Designing a nanobody against thioredoxin

Target, thioredoxin from the PVC group: MPGRIQEAGANEFDSIVASGVVLVDFWAQWCGPCLMQIPILEKVAQKWGDRVKFVKVNVDQNTSIAARHGIRSIPILLLYKDGRVVRQLVGVQSETALDSVLEAVTAAGS

Starting nanobody (both chains are numbered sequentially, with no antibody scheme): QVQLVESGGGLVQAGGSLRLSCAASGFTVRDANSYWYRQAPGKEREWVAAISAGSGETRYADSVKGRFTISRDNAKNTVYLQMNSLKPEDTAVYYCNVGRLINPYLMEFYWGQGTQVTVSA

All structures and binding effects here are a model's predictions, presumably reasonable but not measured.

Round 1. Problem: The starting design is the running best. Its CDR2 residue E57 touches target W30, while F109 in CDR3 rests against target V59, R72 and I74. Would E57->I with F109->I leave binding unaffected? Solution: No, predicted binding drops. I57 only grazes W30, and I109 keeps the backbone hydrogen bond to R72 but loses V59. Reduced packing may be responsible, though neither replacement is isolated.

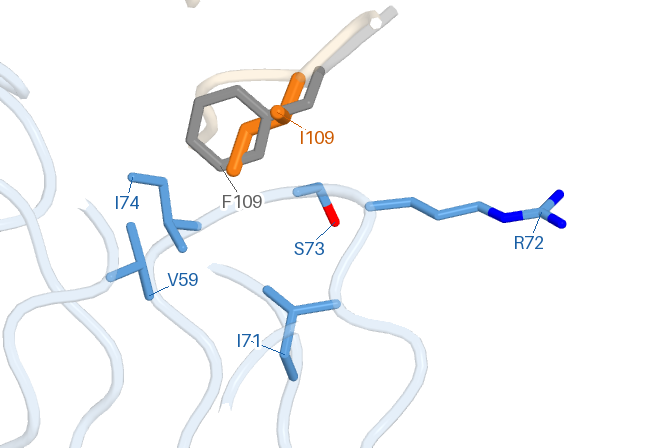
F109->I near target V59, R72 and I74, with the old side chain gray, the new one orange and target residues blue. In every panel, a dashed line is a polar contact in that particular model; a bond that most other predictions lack is treated as absent in the text.

Round 2. Problem: Binder R59, in CDR2, lies against target W30 and forms a salt bridge with target D60. What is the expected outcome of R59->E with F109->I? Solution: Binding is likely much impaired, and the model cannot place the binder reliably. A negative charge facing D60 is a plausible cause.

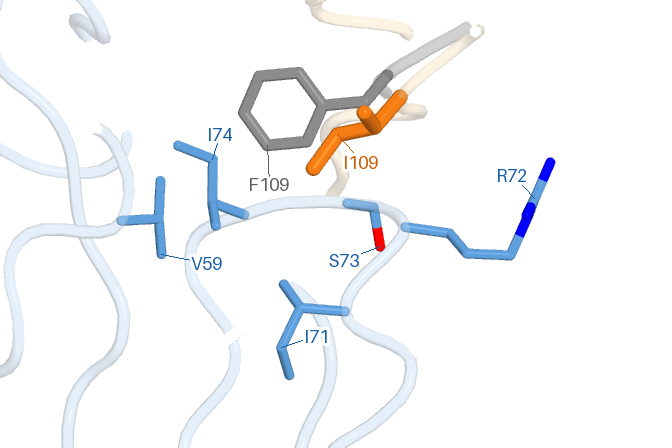
F109->I overlaid on the earlier pose, near target V59, R72 and I74.

Round 3. Problem: Binder S52, in CDR2, touches target W30, and F109 covers target V59 and I74. Is S52->N with F109->D a neutral change? Solution: No, it is predicted to be highly detrimental, again with no trustworthy pose. Burying aspartate against hydrophobic side chains is probably costly, although N52 may contribute.

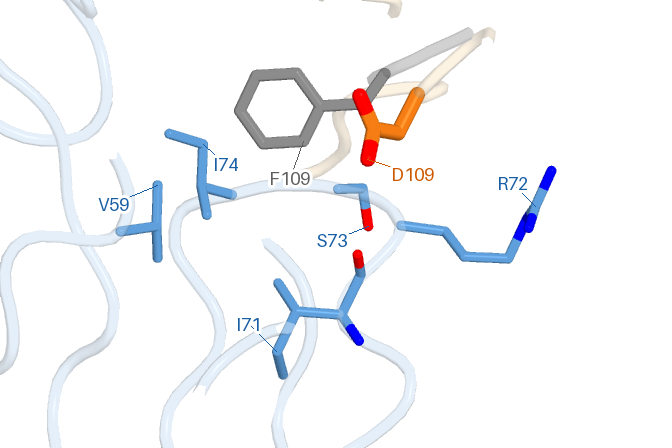
F109->D overlaid on the earlier pose, near target V59, R72 and I74.

Round 4. Problem: Binder E57 touches target W30, while G99 in CDR3 makes no lasting contact. What is the predicted effect of E57->R with G99->R? Solution: Positive, and both replacements enter the running best. R99 forms a salt bridge with target D60 and a hydrogen bond to the backbone of target Q29. R57 makes no lasting contact, so R99 seems the likelier contributor. Binder Y35 and W47 now meet W30, while N33 lets go.

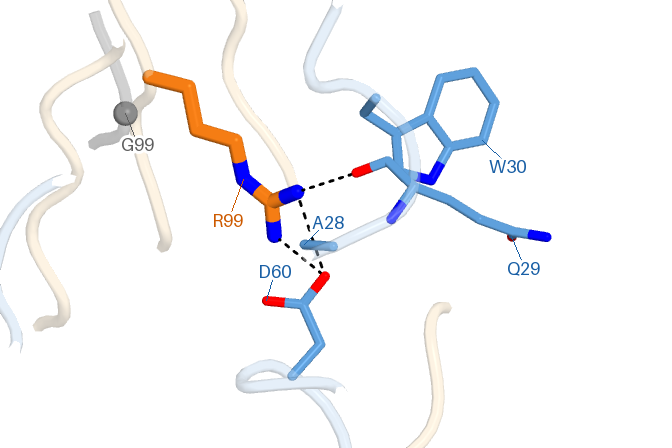
G99->R near target Q29, W30 and D60.

Round 5. Problem: In CDR3, Y105 touches target M36 and V92, and L106 touches target S73, I74, V90 and G91. Is it true that Y105->M with L106->V leaves binding unaffected? Solution: Yes, essentially, in the prediction, so the running best stands. M105 keeps both contacts and the backbone hydrogen bond to V92, suggesting that a ring is unnecessary. The shorter V106 reaches only V90, at little apparent cost.

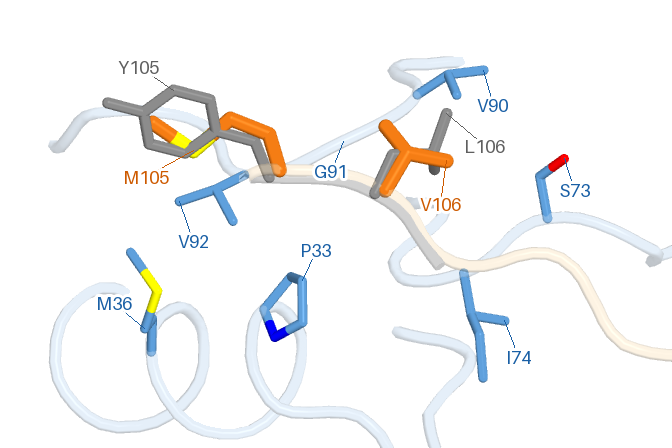
Y105->M and L106->V near target M36, I74, V90 and V92.

Round 6. Problem: In CDR3, N103 has no stable target contact, while F109 now touches target V59 and I71 through I74. How should N103->T with F109->I compare with the running best? Solution: Binding is likely improved, and both are carried forward. T103 also stays off the target, and I109 retains R72 through I74. Binder N33 regains target W30, while R99 loses target Q29. F109->I featured in two setbacks, so its effect may depend on the accompanying residues; the contacts do not clearly explain this gain.

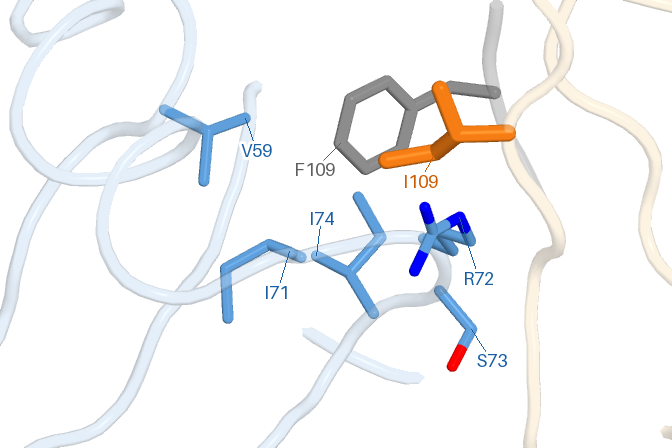
F109->I near target V59 and I71 through I74.

Round 7. Problem: Binder S52 touches target W30, which R57 only brushes. Is S52->R with R57->E neutral for binding? Solution: No, it is predicted to be beneficial, and this becomes the running best. R52 and the restored E57 both lie against W30. Their long side chains may cover the indole ring better, and their opposite charges may steady each other.

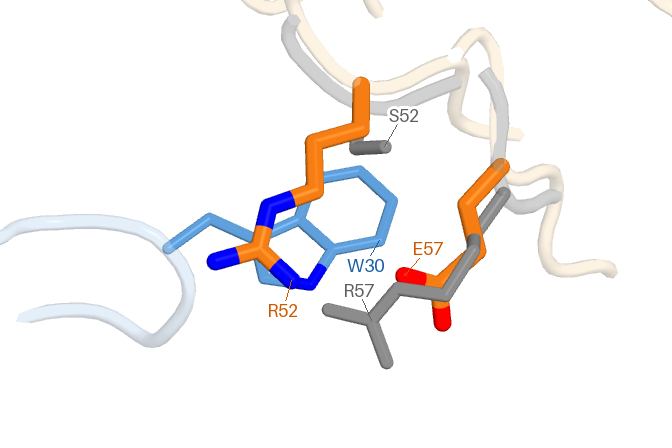
S52->R and R57->E beside target W30.

Round 8. Problem: Binder R52 and R59 both rest against target W30. What is the computed effect of R52->Y with R59->N? Solution: Strongly negative. Neither new residue holds a target contact, and binder N33 and A50 also lose their packing against W30. The arginines, which can stack on aromatic rings, may help hold this cradle together.

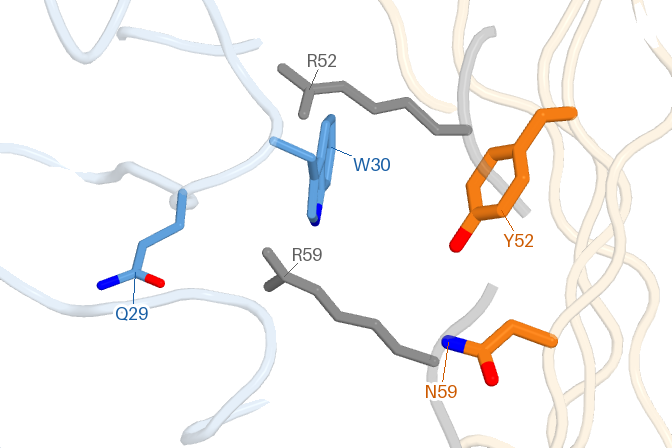
R52->Y and R59->N near target Q29 and W30.

Round 9. Problem: Binder Y35, in CDR1, skims target Q29 and W30, while R52 contacts W30. Would Y35->D with R52->E leave binding unchanged? Solution: No, predicted binding falls sharply. Neither acid engages the target, and binder N33 and A50 lose their packing against W30. Added negative charge near binder E57 and target D60 may be unfavorable.

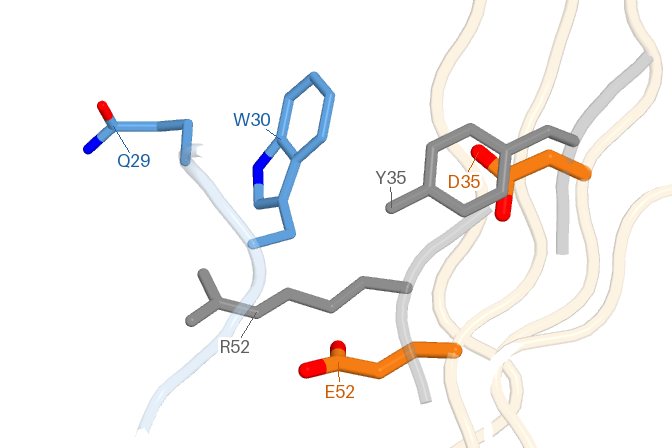
Y35->D and R52->E near target Q29 and W30.

Round 10. Problem: Binder R99 pairs with target D60, and L106 touches target S73, V90 and G91. What outcome is expected from R99->F with L106->F? Solution: Binding is likely impaired. F99 nestles against target A28, V59, D60 and I74 but cannot form a salt bridge, and F106 makes only glancing contacts. The new packing apparently does not make up for what is lost.

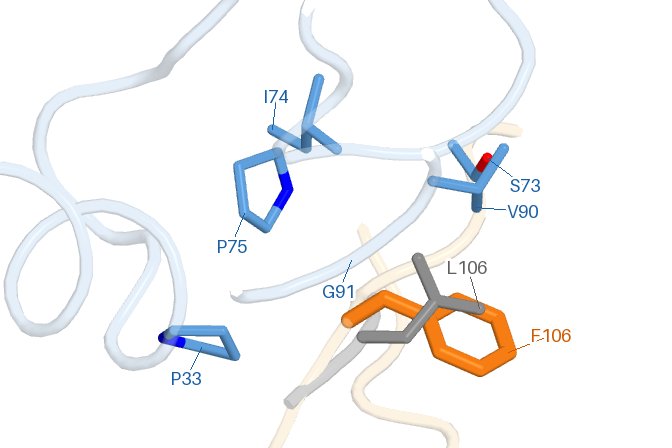
L106->F near target P33, S73, I74, V90 and G91.

Round 11. Problem: Binder R99 forms the salt bridge to target D60, and L101 in CDR3 touches target P33. Is R99->G with L101->I a neutral change? Solution: No, the model finds it very detrimental. I101 still meets P33, but G99 contacts nothing steadily, and binder I109 loses packing against target R72 and S73. Removing the arginine is the likelier cause.

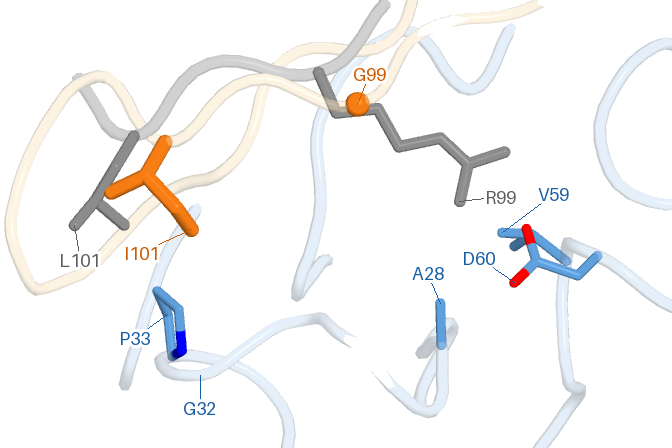
R99->G and L101->I near target P33, V59 and D60.

Round 12. Problem: Binder N33, in CDR1, touches target W30 and hydrogen-bonds to its backbone, while R99 pairs with target D60. What is the predicted effect of N33->Y with R99->G? Solution: Strongly negative. Y33 still touches W30, but the hydrogen bond and salt bridge are both gone. Sharing R99->G with the previous round adds to the suspicion that position 99 matters.

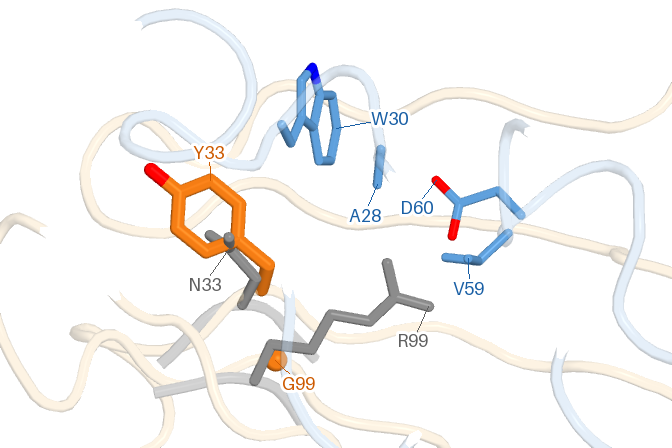
N33->Y and R99->G near target W30 and D60.

Round 13. Problem: Binder R52 lies against target W30, and R99 pairs with target D60. Would binding be unaffected by R52->S with R99->A? Solution: No, it is expected to drop steeply. S52 loses contact, and A99 touches W30 but offers D60 no charge. These short side chains probably weaken both sites.

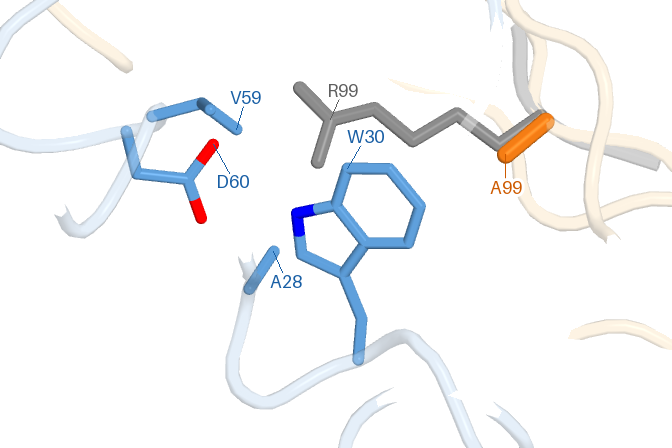
R99->A near target W30, V59 and D60.

Round 14. Problem: Binder Y105 touches target M36 and V92, and L106 touches target S73, V90 and G91. How should Y105->F with L106->F compare with the running best? Solution: Binding is likely comparable, and the running best stays. F105 preserves the packing and the backbone bond to V92, so the hydroxyl seems dispensable. F106 again only skims the target; its tolerance here points to R99->F as the main liability in round 10.

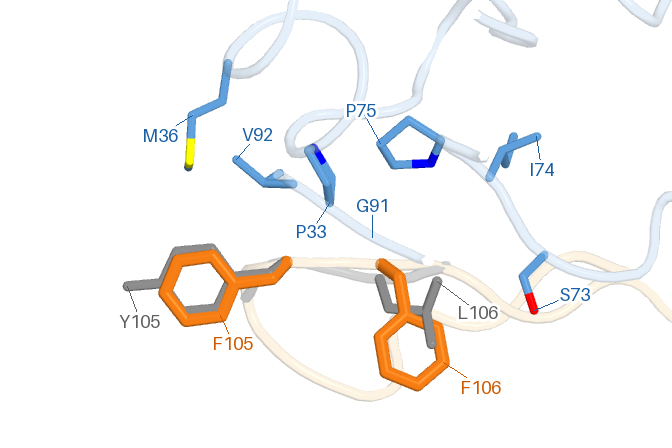
Y105->F and L106->F near target P33, M36, I74 and V92.

Round 15. Problem: Binder R52 and R59 both contact target W30. Is R52->V with R59->Y neutral? Solution: No, it is predicted to be severely detrimental. No reliable pose emerges, so contacts cannot explain the result, but as in round 8, uncharged residues seem poor substitutes for this arginine pair.

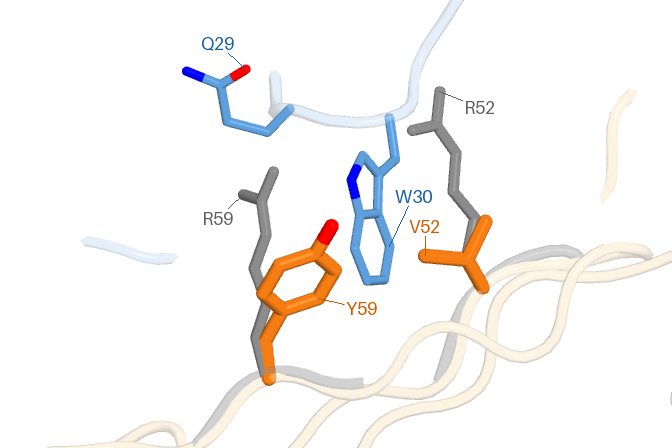
R52->V and R59->Y overlaid on the earlier pose, near target Q29 and W30.

Round 16. Problem: Binder A50 and R52, both in CDR2, sit against target W30. What is the modelled effect of A50->N with R52->F? Solution: Strongly negative. F52 still touches W30, but N50 and binder E57 do not, and binder N33 loses its hydrogen bond. A larger residue at 50 or a rigid ring at 52 may distort the cradle.

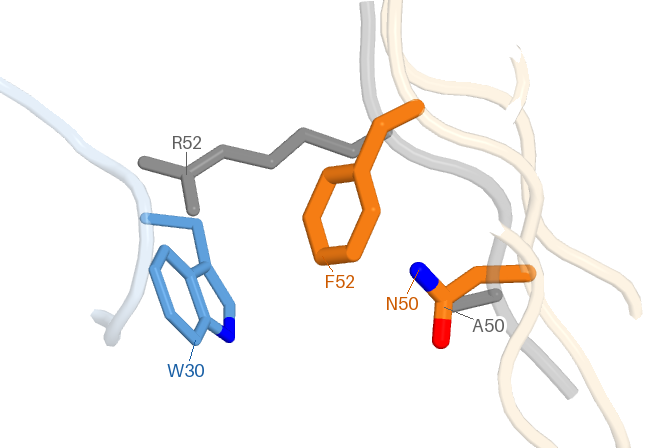
A50->N and R52->F beside target W30.

The best design overall comes from round 7 and carries S52->R, G99->R, N103->T and F109->I. It is predicted to bind far better than the start, with a confidently modelled interface.

Final nanobody: QVQLVESGGGLVQAGGSLRLSCAASGFTVRDANSYWYRQAPGKEREWVAAIRAGSGETRYADSVKGRFTISRDNAKNTVYLQMNSLKPEDTAVYYCNVRRLITPYLMEIYWGQGTQVTVSA

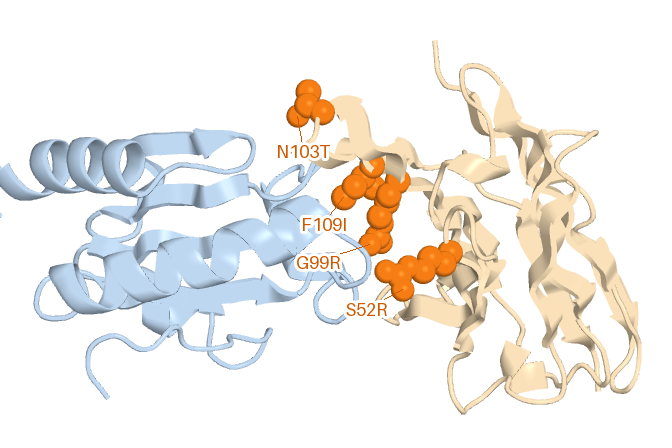
The final complex, with the target pale blue, the binder pale orange and side chains that differ from the start as orange spheres.

What does this target want? Replacements were always paired, so individual preferences are inferences. The predictions favor surrounding target W30 with binder N33, a small A50, and the long side chains of R52, E57 and R59. They also favor arginine at binder position 99, facing target D60.

Further along CDR3, the favored pattern is hydrophobic side chains combined with backbone hydrogen bonds, from binder 105, 107 and 109 to target V92, I74 and R72 respectively. Position 105 appears to accept tyrosine, phenylalanine or methionine, and 106 leucine, valine or phenylalanine. Position 109 takes phenylalanine or, depending on context, isoleucine.

The predictions argue against shrinking or neutralizing R99, giving up R52 or R59, and placing acids at binder positions 35, 52, 59 or 109.